Designing a Minibinder Against Acyl Carrier Protein

The target is acyl carrier protein from Alphaproteobacteria, a small helical protein that carries growing fatty acid chains during their synthesis. The site chosen on it poses a mixed chemical problem. Exposed methionine and leucine side chains offer nonpolar surface that a binder can cover, but aspartates and glutamates crowd around them. A good partner has to bury the greasy patch and answer the negative charge at the same time. Everything here is computed, not measured: the complexes are predicted structures, and each verdict on binding is read from how favorable the predicted interface looks. Whether any of these designs binds in reality is unknown.

Target sequence: MTLDDFLEELLDLLQRDDAILPEMKLEDIEEWDSMARLSFMSFLDADFGVNISNDQLVACETVLDLIAFAKDKLL

Starting design, a 92-residue minibinder: SEEERFEEIVEEIREIMEELLMLVQSEPVDFEKIERLLEKLERIIDELEELLEEDEGGDEETSREYRRVFRFARRFYRRIKERLRRLREARQ

A model of the two together, with the target as the first chain:
């Protein structure tokens, strides 16, 4: 899975129309709510075998921070 | 009221999703409890779908919120079902 594939999956997961870029702040993404975080956690577990907590997600500031959880698994 | 019922459904879905994520990551995996929670989630999703089908000319923003929660819950449900299948295969 490439970075572009990851961002497309994230876009679909968020049910968002506008593009998502690594430098974007999560606070500026309206679709990033508590259910989106749960869905993202499930995505990391299922597709990457990465287990993170809600506290780790709440501490994230940018989309780049989300990408970092899967960094070693991206092409 | 319907707004109160919607808020109850959303909170219940969130609670079940949180517990399911914890359970699929646990050791040992409690398959029976995961299955019971998945059945409960399915019933709640069905109730939400019925509310969406009974659109009584309500607020468009509220209907949009219902559909968003419905899609989240359905995607999550499918993902956990597949995760459970994989966990059972690994056990064999």

In the starting model, the binder's first and third helices meet the target. From helix 1, binder residues I13, M17, E18 and L21 lie against the target's M35, L38, M41 and S42, while Q25 reaches the target's N51. From helix 3, binder V69, F72 and F76 cover target M35, A36, S39 and S42. Four arginines on the same helix, R68, R75, R79 and R83, form salt bridges with target D33, D12, E9 and D45 respectively. This design is the first incumbent. Each candidate is compared with the incumbent of the moment and replaces it only if it is predicted to bind better.

The first candidate carries R68S, on helix 3 of the binder. The change seems to diminish predicted affinity, so the incumbent stays. R68 pairs with the target's D33, lies against E31, and hydrogen-bonds to the backbone of L14 and E31. S68 only grazes the target's Q15. Serine is probably too short, and it has no charge, to replace what the arginine side chain supplies.

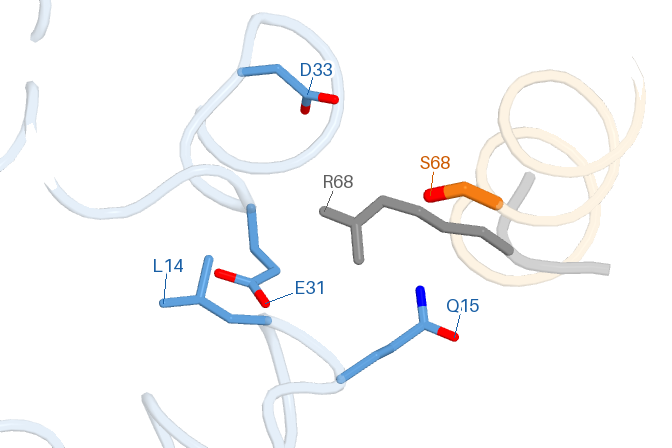
Close-up of R68S, with the old side chain in gray, the new one in orange and target residues L14, Q15, E31 and D33 in blue. Only one of the repeated predictions is pictured each time, with dashes for its possible hydrogen bonds; a bond that most other predictions lack is treated as absent in the text.

The next candidate changes another helix 3 arginine, R79W. As a result of R79W, predicted affinity decreases, and the incumbent is kept. R79 bridges to the target's E9, hydrogen-bonds to S39 and covers S42, F43 and A46. W79 keeps S42 and adds packing and a hydrogen bond at D45, but gives up the rest. The bulky ring may simply fit this spot poorly, since its new contacts do not make up for the old ones.

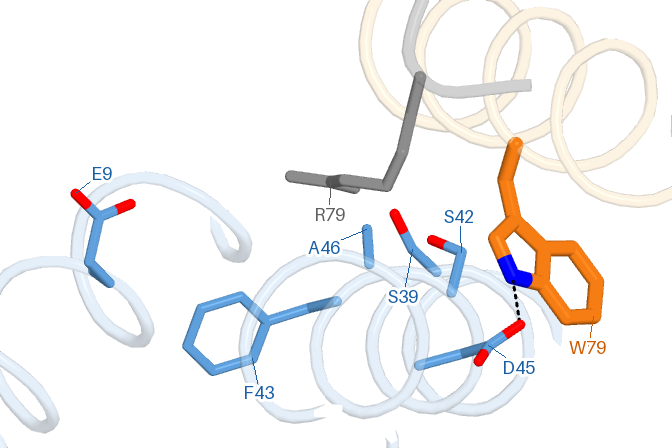
Close-up of R79W beside target residues E9, S39, S42, F43, D45 and A46.

R75H tests a position one helical turn before 79. With R75H in place, the binder appears to match the incumbent in the predictions, so nothing is carried forward. The arginine's salt bridge with the target's D12 disappears, and H75 settles on no lasting contact of its own. The inference is that this one charge pair contributes little in the starting design.

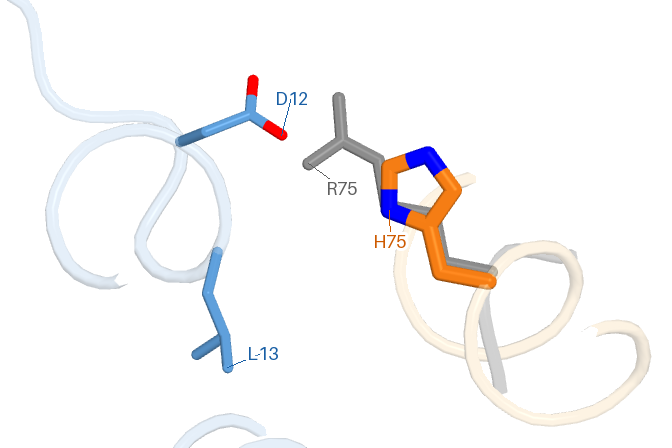
Close-up of R75H, with target residues D12 and L13.

Position 68 returns with R68I, a nonpolar side chain in place of a charged one. Basically, R68I pushes predicted binding nowhere, and the incumbent remains. The salt bridge with target D33 is gone, yet I68 packs on the target's Q15, its backbone still hydrogen-bonds there, and the binder's F72 gains contact with target L13 and L14. That added nonpolar contact may offset the lost charge pairing.

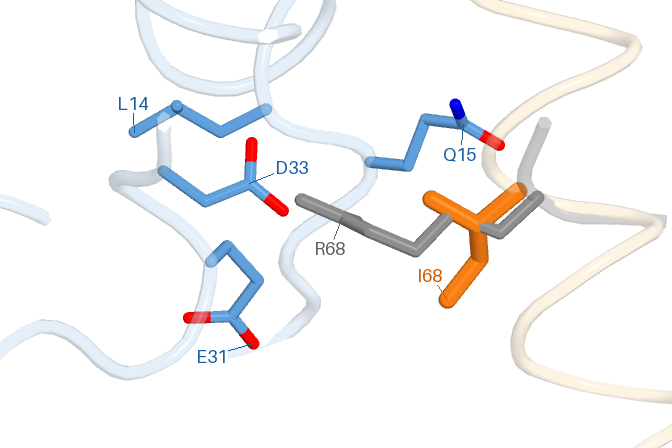
Close-up of R68I near target residues L14, Q15, E31 and D33.

The following candidate combines two helix 3 changes, R75Y+R86K. With both made, the binder is predicted to bind the target as before, and the incumbent stands. Y75 trades the bridge to target D12 for a hydrogen bond to E9 and packing on L13, S39 and F43. K86 keeps the hydrogen bond to the backbone of target A46 that R86 makes. The larger set of contacts at 75 brings no predicted gain, and since the two changes came together, neither can be judged alone.

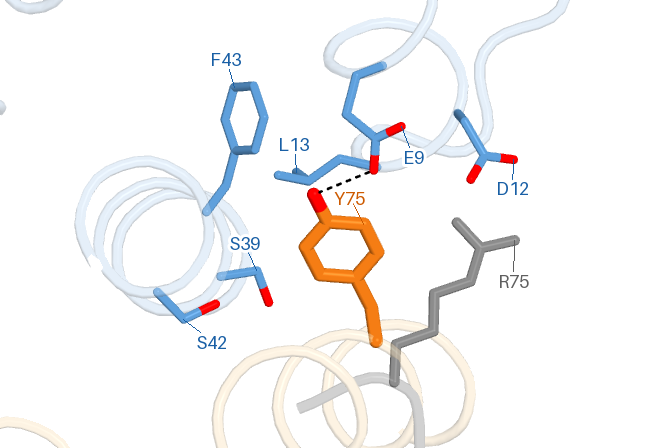
Close-up of R75Y, with target residues E9, D12, L13, S39, S42 and F43.

V69T+R71E alters two neighbors on helix 3. For this variant, we'd expect binding to be on par with the incumbent's, which is therefore retained. V69 rests on the target's M35 and R71 packs on and hydrogen-bonds to Q15; T69 and E71 keep only faint touches at the same places. These contacts look dispensable in the model, at least when both are weakened together.

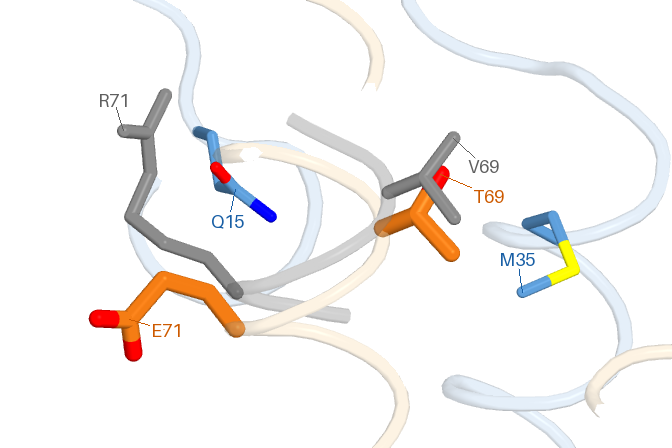
Close-up of V69T+R71E, with target residues Q15 and M35.

R68K keeps a positive charge at position 68 but changes its shape. The change seems to diminish affinity by prediction, and the incumbent is unchanged. K68 retains only its backbone hydrogen bond to the target's Q15. The salt bridge with D33, the packing on E31 and the side chain's hydrogen bonds to the backbone of L14 and E31 all vanish, and elsewhere R79 loses its bridge to target E9. Positive charge alone, it appears, does not replace arginine here.

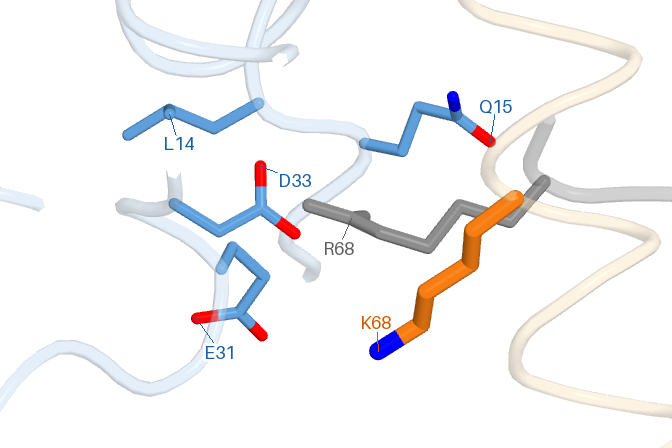
Close-up of R68K, with target residues L14, Q15, E31 and D33.

On helix 1, V24Y replaces a small nonpolar side chain with a large aromatic one. As a result of V24Y, affinity is predicted to decrease, leaving the incumbent in place. V24 only grazes the target's D45, and Y24 finds no lasting contact at all. Its neighbor Q25 also loses its hydrogen bond to target N51, so the added bulk may disturb this end of the interface.

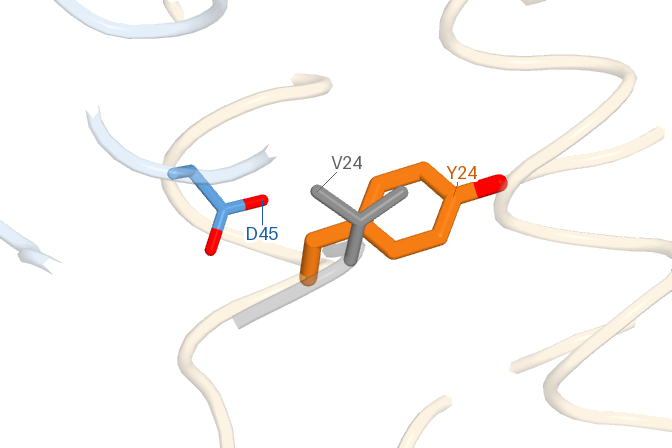
Close-up of V24Y, with target residue D45.

E18V, also on helix 1, removes a negative charge that faces a nonpolar part of the target. With E18V in place, the binder appears to match the incumbent in the model, and the incumbent carries on. Both E18 and V18 pack on the target's L38. With the contact the same before and after, an unchanged prediction is unsurprising.

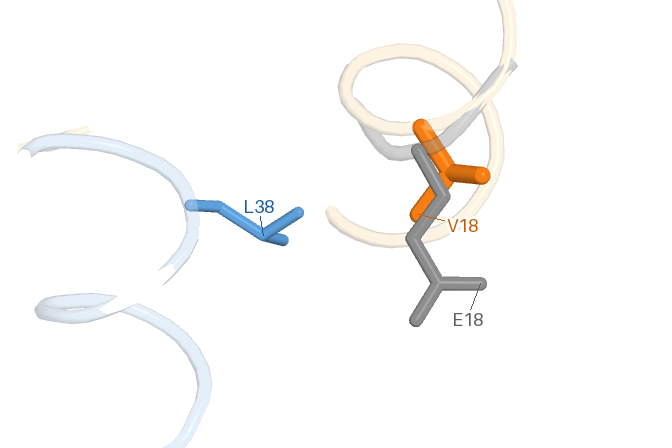
Close-up of E18V against target residue L38.

Q25E+F72R changes both helices at once, one position on each. Basically, Q25E+F72R pushes predicted binding downward, and the incumbent is kept. Q25 packs on and hydrogen-bonds to the target's N51, while F72 covers M35, A36 and S39. Neither E25 nor R72 is placed with any certainty in the model. Arginine is a poor substitute for phenylalanine against nonpolar surface, though the pairing hides how much each change costs.

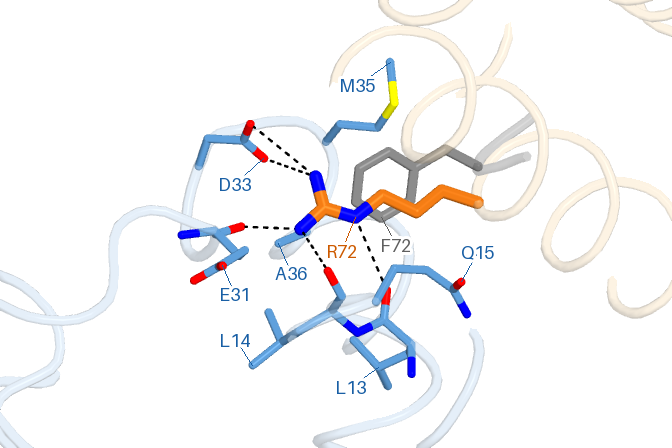
Close-up of F72R, with target residues L13, L14, Q15, E31, D33, M35 and A36.

R68Y places an aromatic ring at position 68. With this change made, the binder is predicted to bind the target less readily, so the incumbent holds its place. Y68 packs on the target's Q15 and keeps the backbone hydrogen bond there, much as I68 does, and F72 again gains target L13. Still, the arginine's contacts with D33, E31 and L14 are lost, and R71 drops its hydrogen bond to Q15. The contacts do not clearly explain why tyrosine fares worse than isoleucine.

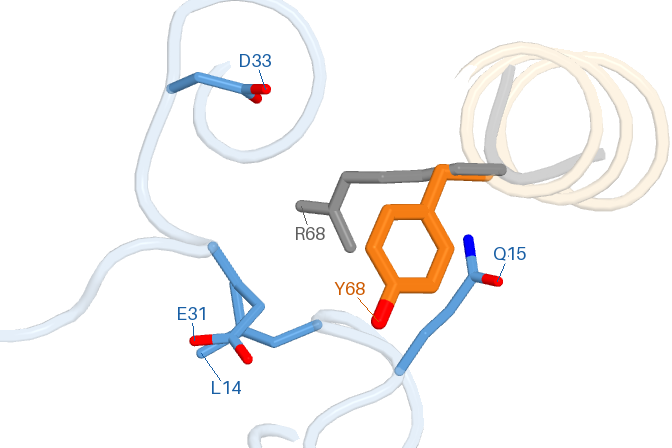
Close-up of R68Y, with target residues L14, Q15, E31 and D33.

Q25W puts a large aromatic side chain near the end of helix 1. For the Q25W variant, we'd expect binding to be stronger than the incumbent's, and this candidate becomes the new incumbent. Q25 touches only the target's N51. W25 keeps packing there, spreads over D45, G49 and V50, and hydrogen-bonds to D45. The wider contact surface of tryptophan is the likely reason, even though R86 loses its hydrogen bond to the backbone of target A46.

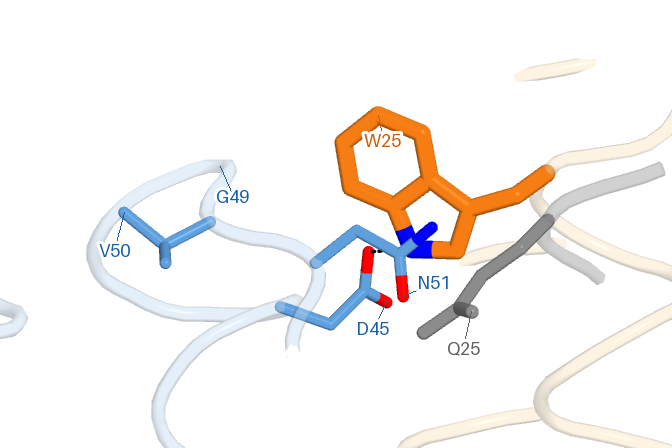
Close-up of Q25W, with target residues D45, G49, V50 and N51.

With W25 now in the background, R79Y revisits position 79. The change seems to enhance affinity in the predictions, and R79Y joins Q25W in the incumbent. In this background R79 hydrogen-bonds to target S42 and to the backbone of S39, and packs on S42, F43 and A46. Y79 packs on S42, D45 and A46 and hydrogen-bonds to D45. Tyrosine may suit the spot by pairing a ring with a polar group, while being smaller than tryptophan.

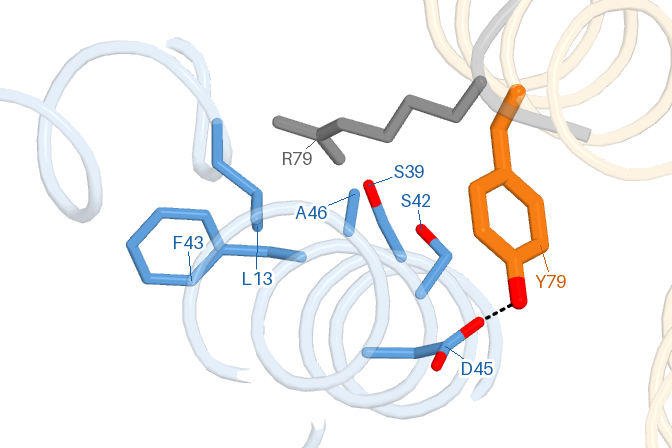
Close-up of R79Y, with target residues L13, S39, S42, F43, D45 and A46.

L21W+F72V enlarges a side chain on helix 1 and shrinks one on helix 3. As a result of L21W+F72V, predicted affinity decreases by a large margin, and the incumbent stays. W21 gains ground, packing on target L38 and S42 as well as M41. V72 merely brushes the target where F72 covers M35, A36 and S39, and W25 loses its contacts with M41 and its hydrogen bond to D45. Valine is probably too small to fill phenylalanine's place, but the two changes cannot be separated.

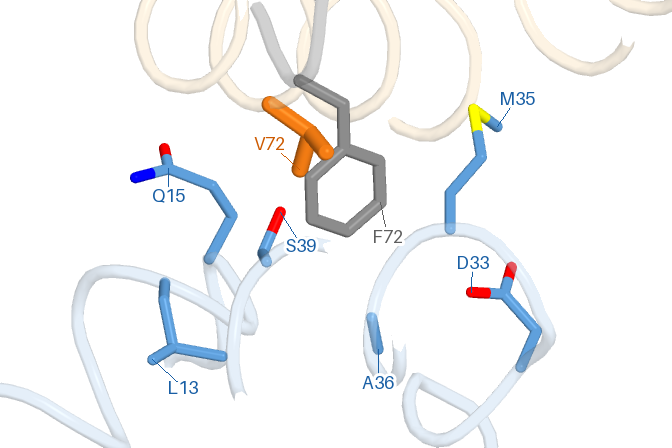
Close-up of F72V, with target residues L13, Q15, D33, M35, A36 and S39.

I13L+R83K makes two conservative swaps, one on helix 1 and one on helix 3. With I13L+R83K in place, the binder appears to outbind the incumbent in the model, and both changes are carried forward. L13 still packs on the target's M35, and K83 keeps the salt bridge with D45 while losing the arginine's packing. R75 gains a hydrogen bond to target S39. The contacts barely differ, so they do not explain the gain, and it cannot be assigned to either change.

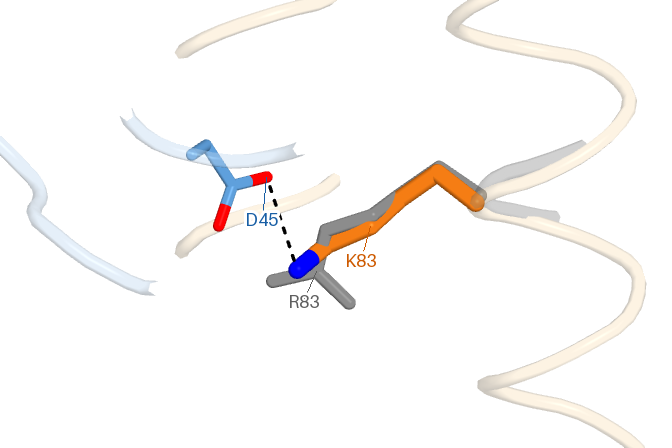
Close-up of R83K, with target residue D45.

Y79W tries tryptophan at position 79 again, this time against tyrosine. Basically, Y79W pushes predicted binding downward, and the incumbent keeps Y79. W79 still packs on the target's S42 and D45 and hydrogen-bonds to D45, and it adds a hydrogen bond to the backbone of S42. It loses A46, however, and W25 loses M41. As with R79W, the larger ring may fit less well here.

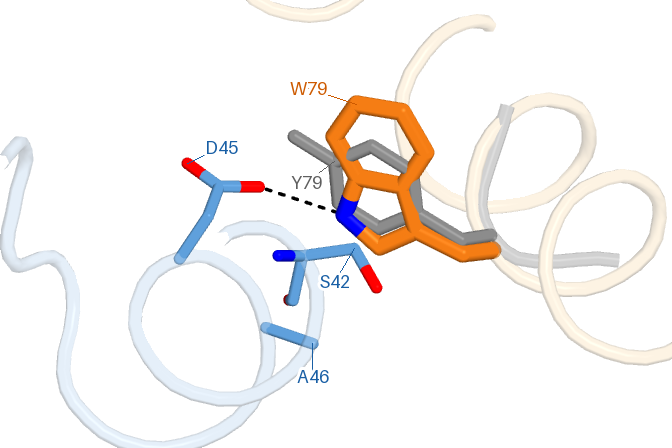
Close-up of Y79W, with target residues S42, D45 and A46.

R14V+R67N removes two positive charges, one from helix 1 and one from helix 3. With both gone, the binder is predicted to bind the target as before, and the incumbent remains. R14 packs on the target's M35, whereas V14 grazes S34, M35 and L38. Position 67 only skims Q15 with either side chain. Neither arginine seems to matter much, as far as a joint test can show.

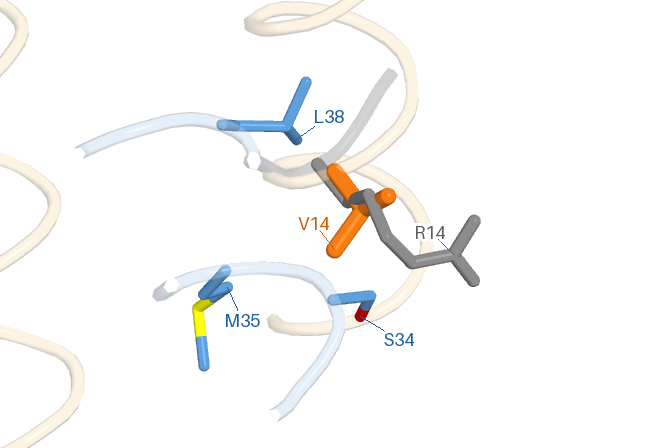
Close-up of R14V, with target residues S34, M35 and L38.

R67T+R75L again alters 67, now together with 75. For the R67T+R75L variant, we'd expect binding to be weaker than the incumbent's, which is kept. In this background R75 bridges to target E9 and D12, packs on L13 and hydrogen-bonds to S39; L75 makes no lasting contact. Position 67 skims Q15 as before. Leucine cannot pair with the acids, which may be the cost, though the pairing leaves some doubt.

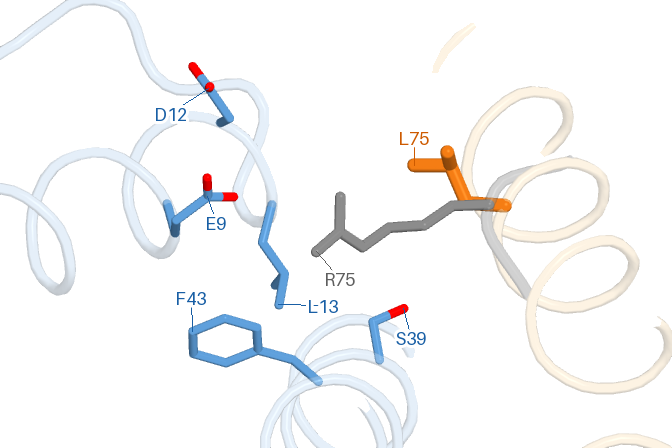
Close-up of R75L, with target residues E9, D12, L13, S39 and F43.

K83H replaces lysine with a side chain that is only partly charged near neutral pH. The change seems to diminish predicted affinity severely, and the incumbent stands. The salt bridge with the target's D45 becomes a hydrogen bond, and R75 loses its contacts with target L13 and S39. Weaker charge pairing is a likely contributor, though these few contacts hardly account for so large a drop.

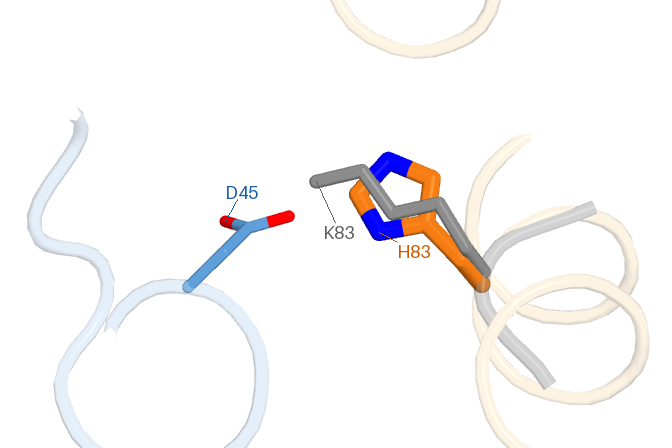
Close-up of K83H, with target residue D45.

The overall best is therefore the candidate that carries I13L, Q25W, R79Y and R83K together. It is predicted to bind far better than the starting design.

Final design: SEEERFEEIVEELREIMEELLMLVWSEPVDFEKIERLLEKLERIIDELEELLEEDEGGDEETSREYRRVFRFARRFYRYIKEKLRRLREARQ

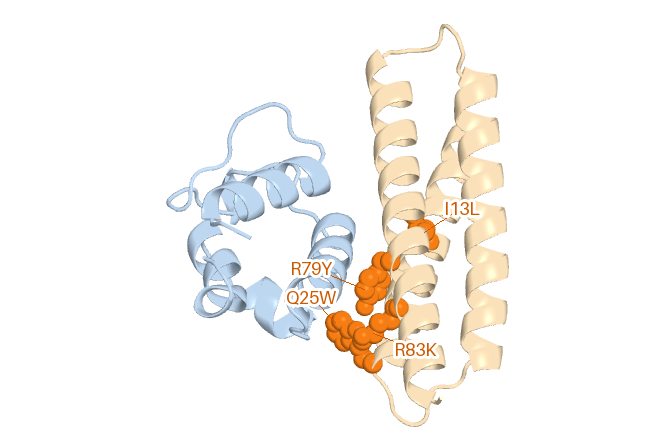
The whole final complex, with the target in pale blue, the binder in pale orange and the side chains that differ from the start as orange spheres.

What does this target want from a binder? The predictions favor nonpolar side chains facing M35, L38 and M41 of the target, ringed by groups that can satisfy its acids. On the binder, F72 looks central to the nonpolar part: arginine and valine there both go with predicted losses, though each came with a second change. L13, M17, L21 and F76 complete that surface, but no trial isolates any of them.

Around the target's D45, the predictions favor tryptophan at 25 and tyrosine at 79, each supported by a change made alone. Size matters at 79, where tryptophan does worse than either arginine or tyrosine. Position 83 calls for a firmly positive side chain: lysine does well, though tested only alongside I13L, and histidine is far worse.

Near the target's D33 and E31, arginine is the safest choice at 68. Serine, lysine and tyrosine all do worse, and isoleucine merely holds level, so neither charge nor bulk alone is a reliable guide. At 75, histidine costs nothing in the starting design, nor does tyrosine when paired with R86K. Leucine, paired with R67T, does worse in the later one, where arginine has more contacts to lose. Keeping arginine is the cautious course.

Other positions look forgiving. Valine at 18 changes nothing, and the joint changes at 14 and 67, and at 69 and 71, are tolerated. What the predictions advise against is a bulky ring at 24, a small or charged residue in place of F72, and the loss of full positive charge opposite D45.